Fitting a nanobody to a SnoaL-like protein

A surface that mixes greasy and charged side chains asks two things of a binder. It must cover the nonpolar patches closely enough to displace water, and it must offer partners to any polar groups it buries along the way. The site considered here, on a SnoaL-like protein from Kangsaoukella pontilimi, posed that problem with a largely helical face where alanine, leucine and isoleucine lay among arginines and acids. All structures and outcomes below were computed, and none was measured in an assay.

The target sequence: MPLFFQRLAENHLAGDLNAVLACYAHPLVVYEPTGILIHKTPEDSARRLAERLISLRSGGAVAVKTRLEKTGPVLNKRQPYDVTKTYLDDRHSPVGESRLRYFCRSDTDQIRVELIEILQSFRMDIYPTASVASH

The starting nanobody: QVQLQESGGGLVQPGGSLRLSCAASGLTVSLYIMSWYRQAPGKERELVATTLSNSDVTQYADSVKGRFTISRDNAKNTVSLQMNSLKPEDTAVYYCNLLPLLSSGPQFYWGQGTQVTVSS

Predicted starting complex, target first:
Amino acid sequence: MPLFFQRLAENHLAGDLNAVLACYAHPLVVYEPTGILIHKTPEDSARRLAERLISLRSGGAVAVKTRLEKTGPVLNKRQPYDVTKTYLDDRHSPVGESRLRYFCRSDTDQIRVELIEILQSFRMDIYPTASVASH
Amino acid sequence: QVQLQESGGGLVQPGGSLRLSCAASGLTVSLYIMSWYRQAPGKERELVATTLSNSDVTQYADSVKGRFTISRDNAKNTVSLQMNSLKPEDTAVYYCNLLPLLSSGPQFYWGQGTQVTVSS
């Protein structure tokens, strides 16, 4: 599981959204500090991932390190994983951090994310309206 | 294969305006990020403005906010940068950058650059 989240975060930062979406199950539920969003289609998720990527690039992020903080019990065929993402600039200095809970099913050949809860958007809150704005 | 062509650079007096254009060919996806970067002599390349292909999401460097406007023509896969109230510190080579977001594997594309010189 730690390698799965590391690759997921790396693929997102690299702009390989097809690789990220291959790990998502739709409909996907996202609990944000501002409310609950439902991504009905992969295209809904792609747009949101793209908006976050613009924010990350504007903040100078070129690398990401993930840490699996906690694995919770299986509930309703989903298992929660608390993951911290630390974004680094080209000087290897931290530029942002977020903490997310991924609810994954692994009853198929691939691990699939079905629900995401944003636990801490510490550095993400610095960017949220400009980068995730619905214009 | 994606190719980018910049145009619209030149010599202009302080306070003047220029409009840069970047046309993408060979693009096979509808979701992509287009950006303008600039690099002055002896300085690092910096992000100036960025936009998402089918969205009103934009970002600007603080140094150009209120003076520069990025816009796009999705039918022609063209992005433009309207540069108003130009200052000598805007003198740089301006580069178009494109990141396709639903392609097989990530690949950044860069234009060859267009020179902007702001001089009295």

Residues are numbered sequentially along each chain, not by an antibody scheme. In the starting model, the nanobody's CDR1 and CDR2 loops lay against the target helix running through A46, A50 and I54, while CDR3 reached target residues A14 to N18. Binder Y37 and N97 hydrogen-bonded to target R57. Every swap was made in the nanobody, on the best design so far, which is called the baseline.

The first trial was F108->L, in CDR3, where the phenylalanine only grazed target R57. Of the two designs, the better predicted binder was the variant, and it became the baseline. The leucine grazed R57 too, but the pose shifted. The smaller side chain may have let the nanobody settle differently, though its own contacts did not explain the gain.

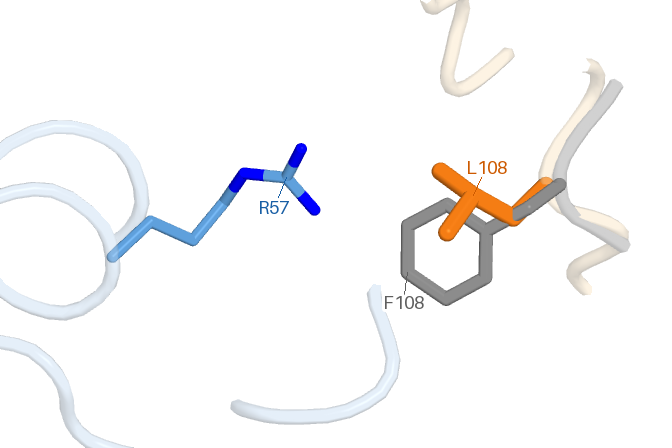
F108->L beside target R57, with the old side chain in gray, the new one in orange and the target in blue. The close-ups each come from a single predicted structure, whose polar contacts are dashed; the text counts only contacts that most of the models share.

Next came I33->A/Q107->E. I33, in CDR1, rested against target L53 and I54, while Q107, in CDR3, had no lasting contact. The pair appeared to leave predicted affinity far lower, and the variant could not be placed reliably on the target. Alanine would cover less of that nonpolar patch, but the added charge could also have been responsible.

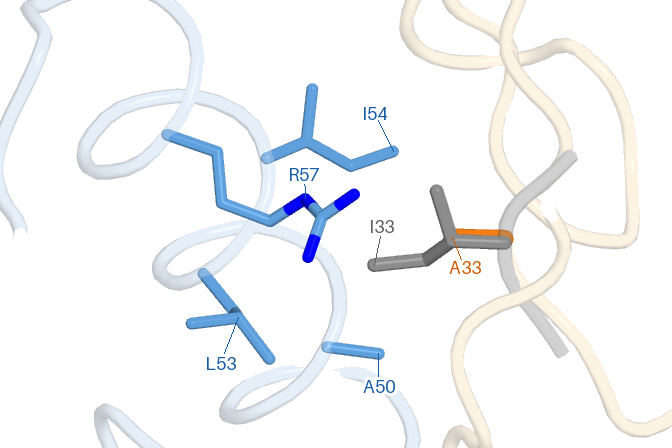
I33->A with target A50, L53, I54 and R57.

The third trial, L31->F, enlarged a CDR1 residue that lay over target A46 and A50. Judged against the baseline, the variant's modelled hold was far looser, with no dependable binding position. One possible reading was that the loop, as it stood, could not accommodate the ring.

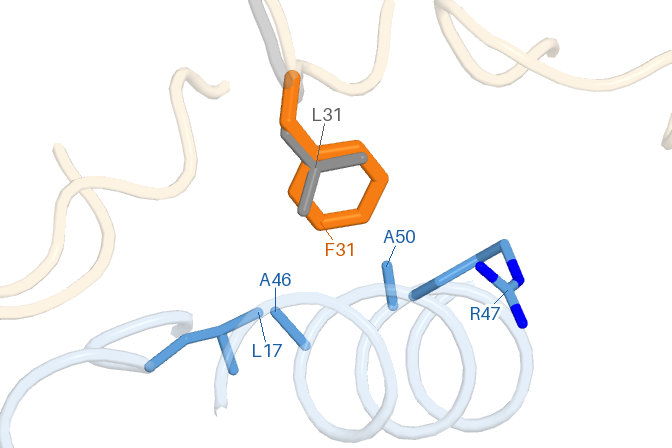
L31->F with target L17, A46, R47 and A50.

The fourth trial combined L31->F/Y32->N, again replacing the leucine over target A46 and A50, along with a neighboring tyrosine that made no steady contact. This variant was predicted to bind better than the baseline, and both swaps were carried forward. F31 covered the same alanines, whose short side chains offer a flat surface for a ring. Binder T50 gained contact with target I54 and binder L99 with target R57, while binder L101 lost target A50. Only Y32->N separated this trial from the previous one, so the asparagine mattered despite staying off the target, perhaps by giving the loop room to seat F31.

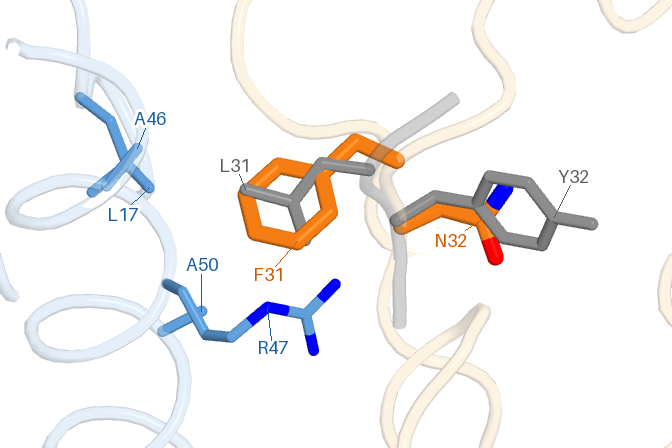
L31->F/Y32->N with target L17, A46, R47 and A50.

F31->I/N54->H then replaced the ring over the target's alanines and a CDR2 asparagine that brushed target R47. Computed affinity came out lower. I31 leaned on R47 instead of the alanines, H54 still only brushed R47, and binder L101 regained target A50. Uncovering A46 may have been the cost, but the two swaps could not be separated.

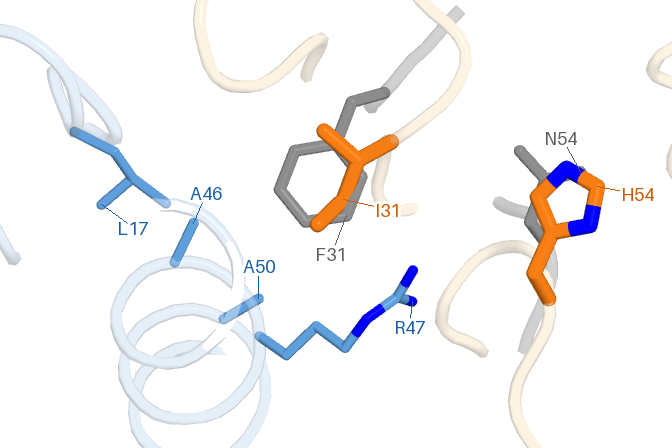
F31->I/N54->H with target L17, A46, R47 and A50.

F31->Y added just a hydroxyl to the ring lying on target A46 and A50. Against the baseline, the variant's predicted grip was looser. Y31 kept A50 but lost A46, and binder T50 slipped off target I54. The hydroxyl was probably a poor match for a patch of methyl groups with little to offer it as a hydrogen-bond partner.

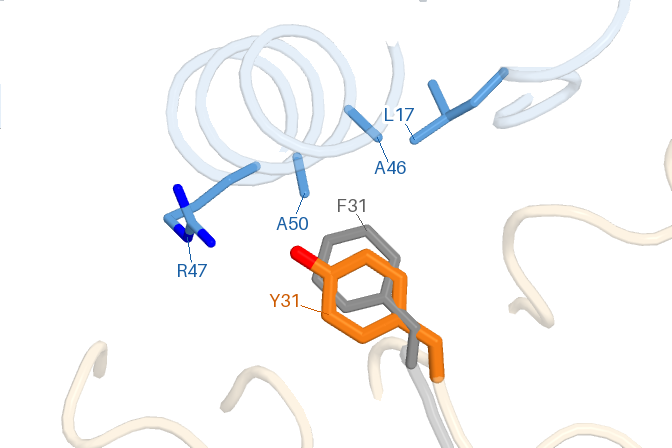
F31->Y with target L17, A46, R47 and A50.

In CDR2, L52->P replaced a leucine that spanned target A50 and I54. The baseline was by far the better predicted binder, and the model gave no trustworthy arrangement for the variant. Proline has less reach and constrains the backbone, so it could have both exposed the patch and bent the loop.

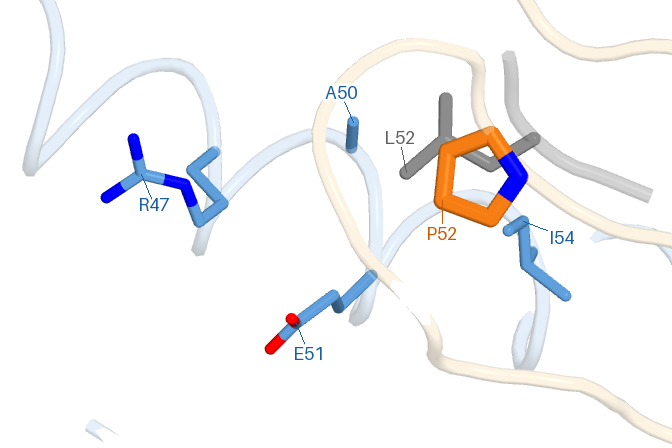
L52->P with target R47, A50, E51 and I54.

L99->F altered a CDR3 leucine that rested against target R57. The swap seemed to leave expected affinity far lower, with no clear docking position. A rigid ring may have been the wrong shape for the space beside the arginine.

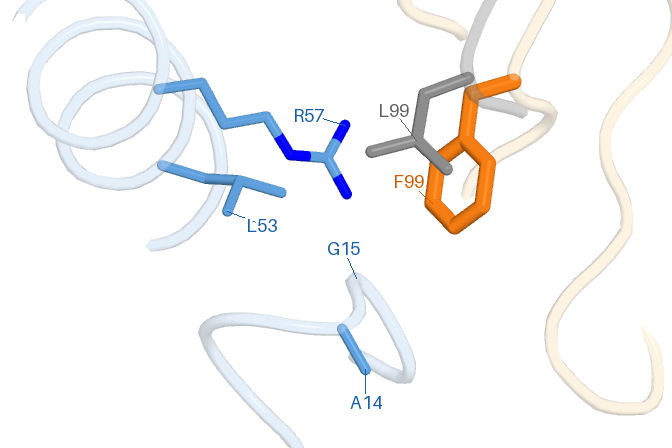
L99->F with target A14, G15, L53 and R57.

L99->V/S103->D shortened that same leucine and put an acid in place of a CDR3 serine that lightly touched target N18. The modelled hold was far looser than the baseline's, and the complex was again uncertain. Position 99 may need leucine's particular shape, although an aspartate in the loop facing target D16 was another plausible cause.

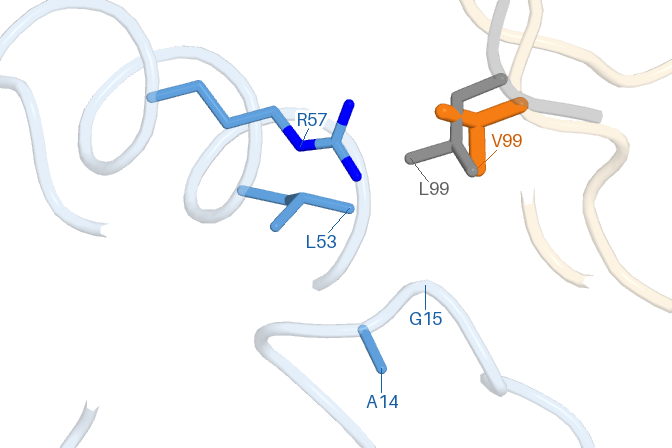
L99->V with target A14, G15, L53 and R57.

The tenth trial was F31->V/Q59->Y. Besides the ring on target A46 and A50, it changed a CDR2 glutamine that lay against target I54 and S58 and hydrogen-bonded to target R123. Of the two designs, the baseline was predicted to bind far better, and the variant had no reliable placement. Valine would cover less of the helix and tyrosine might not reproduce the glutamine's bond, so either could have hurt.

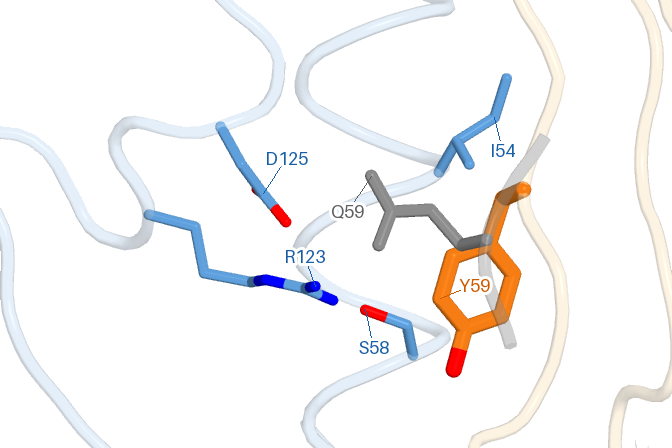
Q59->Y with target I54, S58, R123 and D125.

L102->F/P106->D changed two CDR3 residues. L102 nestled among target L17, N18 and A46 and made a backbone hydrogen bond to N18, while P106 sat against target G15 and D16. Predicted affinity fell sharply, and no convincing complex emerged. The ring might have crowded its niche, or the new acid might have been repelled by D16.

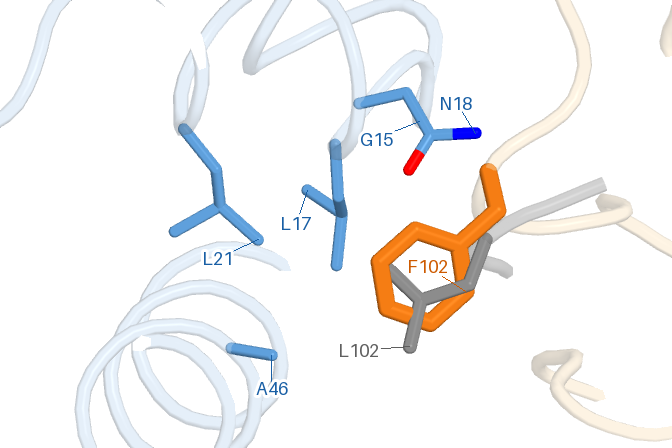
L102->F with target G15, L17, N18, L21 and A46.

L108->D put a negative charge at the CDR3 position where leucine just reached target R57. Judged against the baseline, the variant's computed hold was firmer, and it became the new baseline. D108 formed a salt bridge with R57, though binder T50 lost touch with target I54. Pairing the arginine's charge was probably worth more than the glancing contact that phenylalanine or leucine had offered.

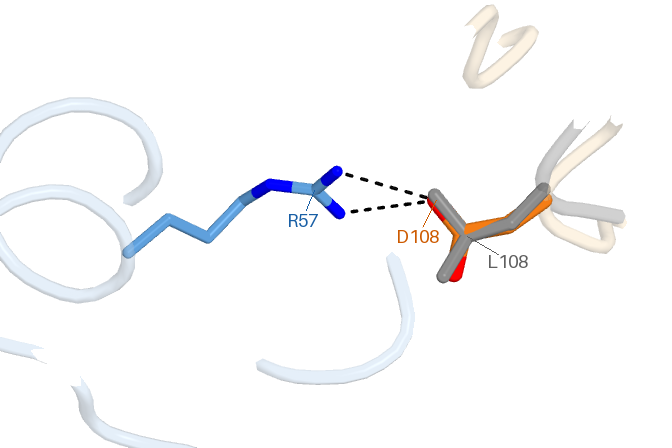
L108->D beside target R57.

Next door, Q107->E changed a glutamine that had no steady contact with the target. The baseline was much the better predicted binder. E107 made no steady contact either, so the contacts did not explain the drop, though repulsion from binder D108 or the target's acidic loop was conceivable. The result also cautioned against blaming I33->A alone in the second trial.

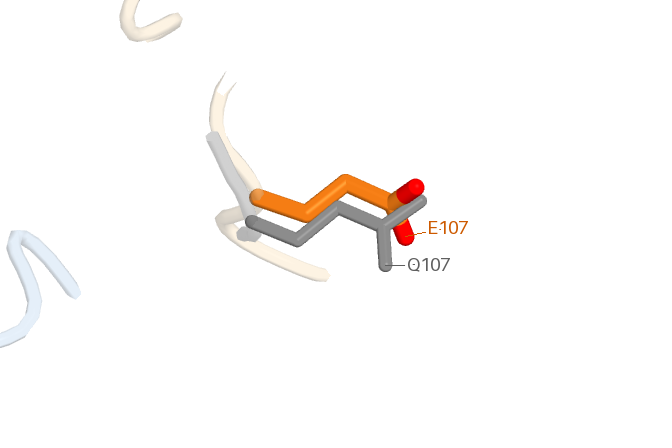
Q107->E, with no target residue close enough to be drawn.

L102->I rearranged the branching of the side chain tucked among target L17, N18 and A46. This seemed to leave modelled affinity far lower. I102 touched only N18 and lacked the backbone hydrogen bond, and binder L101 and P106 both lost target G15. Branching closer to the backbone probably displaced this stretch of CDR3, even though size and greasiness were essentially unchanged.

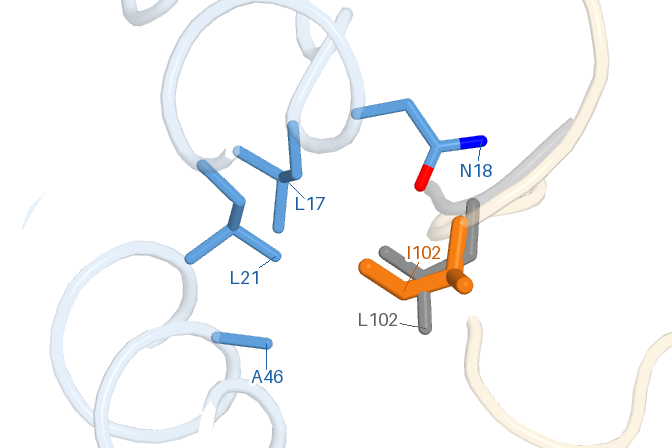
L102->I with target L17, N18, L21 and A46.

L99->Y/L101->F put two rings into CDR3. In this baseline L99 skimmed target A14, G15, L53 and R57, and L101 pressed against target G15 and L17. The predicted hold was far looser, with no well-supported binding position. Crowding was a reasonable guess, but it could not be assigned to either ring.

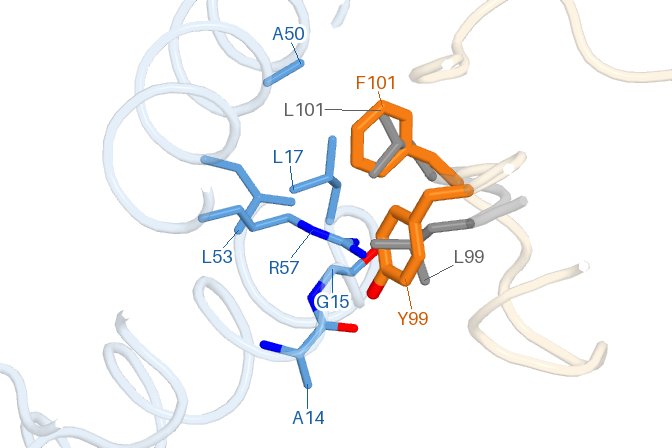
L99->Y/L101->F with target A14, G15, L17, A50, L53 and R57.

L101->F/D108->S replaced the leucine on target G15 and L17 together with the aspartate paired to target R57. Of the two designs, the baseline was expected to bind far better, and the variant's placement was unresolved. Serine could not keep the salt bridge, and the ring may have fitted poorly, but neither swap was tested alone.

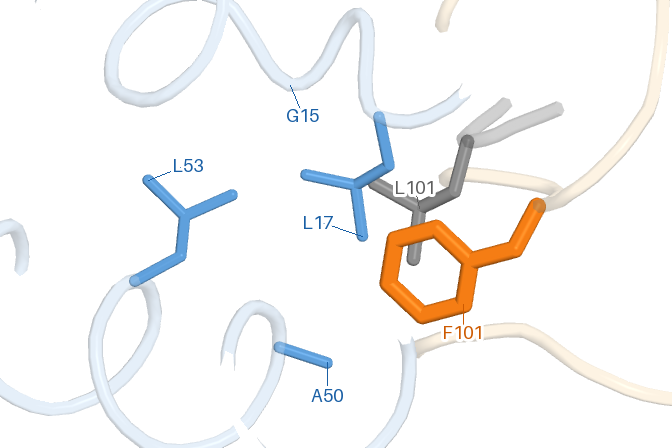
L101->F with target G15, L17, A50 and L53.

L102->N put a polar side chain of similar size into the niche formed by target L17, N18 and A46. Computed affinity came out far lower. N102 kept the backbone hydrogen bond to N18 but lost the leucine's close packing. Taken with the isoleucine result, this suggested that the niche needed both nonpolar character and leucine's shape.

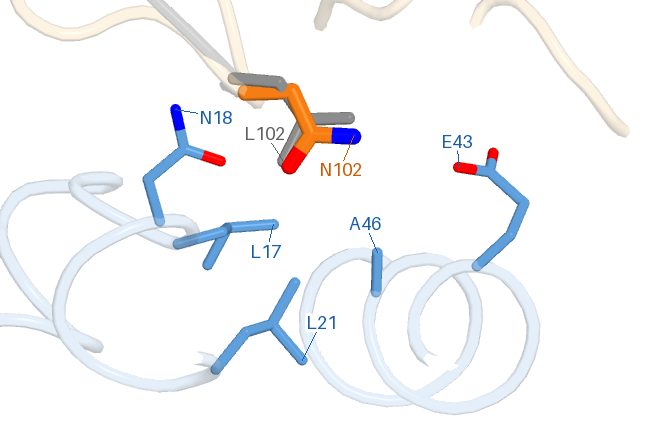
L102->N with target L17, N18, L21, E43 and A46.

The best design overall was the one from the twelfth trial, carrying L31->F/Y32->N/F108->D relative to the start. It was predicted to bind far better than the starting nanobody, and its interface was modelled with confidence.

Its sequence: QVQLQESGGGLVQPGGSLRLSCAASGLTVSFNIMSWYRQAPGKERELVATTLSNSDVTQYADSVKGRFTISRDNAKNTVSLQMNSLKPEDTAVYYCNLLPLLSSGPQDYWGQGTQVTVSS

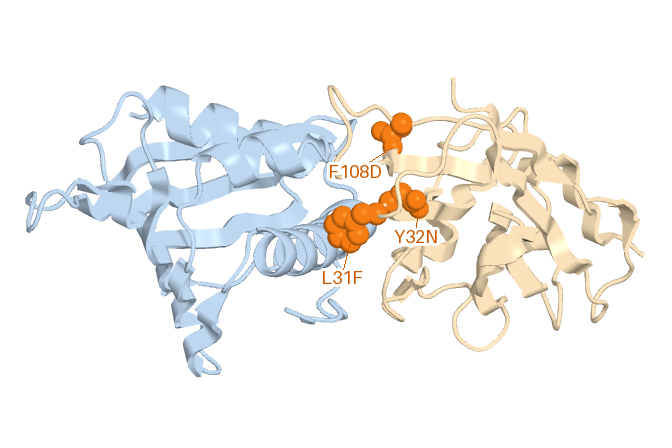
The final complex, with the target in pale blue, the binder in pale orange and the side chains that differ from the start as orange spheres.

For this target, the predictions favored closely fitted nonpolar cover on the helix and polar partners for its R57. On the binder, that meant F31 over target A46 and A50, provided N32 came with it, and I33 and L52 over the patch around target I54, with Q59 bonding to target S58 nearby. In CDR3 they favored leucine at 99 and especially at 102, where it packed between target L17 and A46 and bonded through its backbone to target N18. Binder L101 and P106 covered the target's G15 to L17 stretch, though neither was changed alone. Target R57 was best served by an aspartate at binder position 108, alongside hydrogen bonds from binder Y37 and N97.

The predictions argued against a hydroxyl on the binder's ring at 31, proline at 52, an aromatic at 99, and isoleucine or asparagine at 102. They also argued against adding negative charge indiscriminately, since the acid at 108 had an arginine to pair with, while one at 107 had no partner and was strongly disfavored.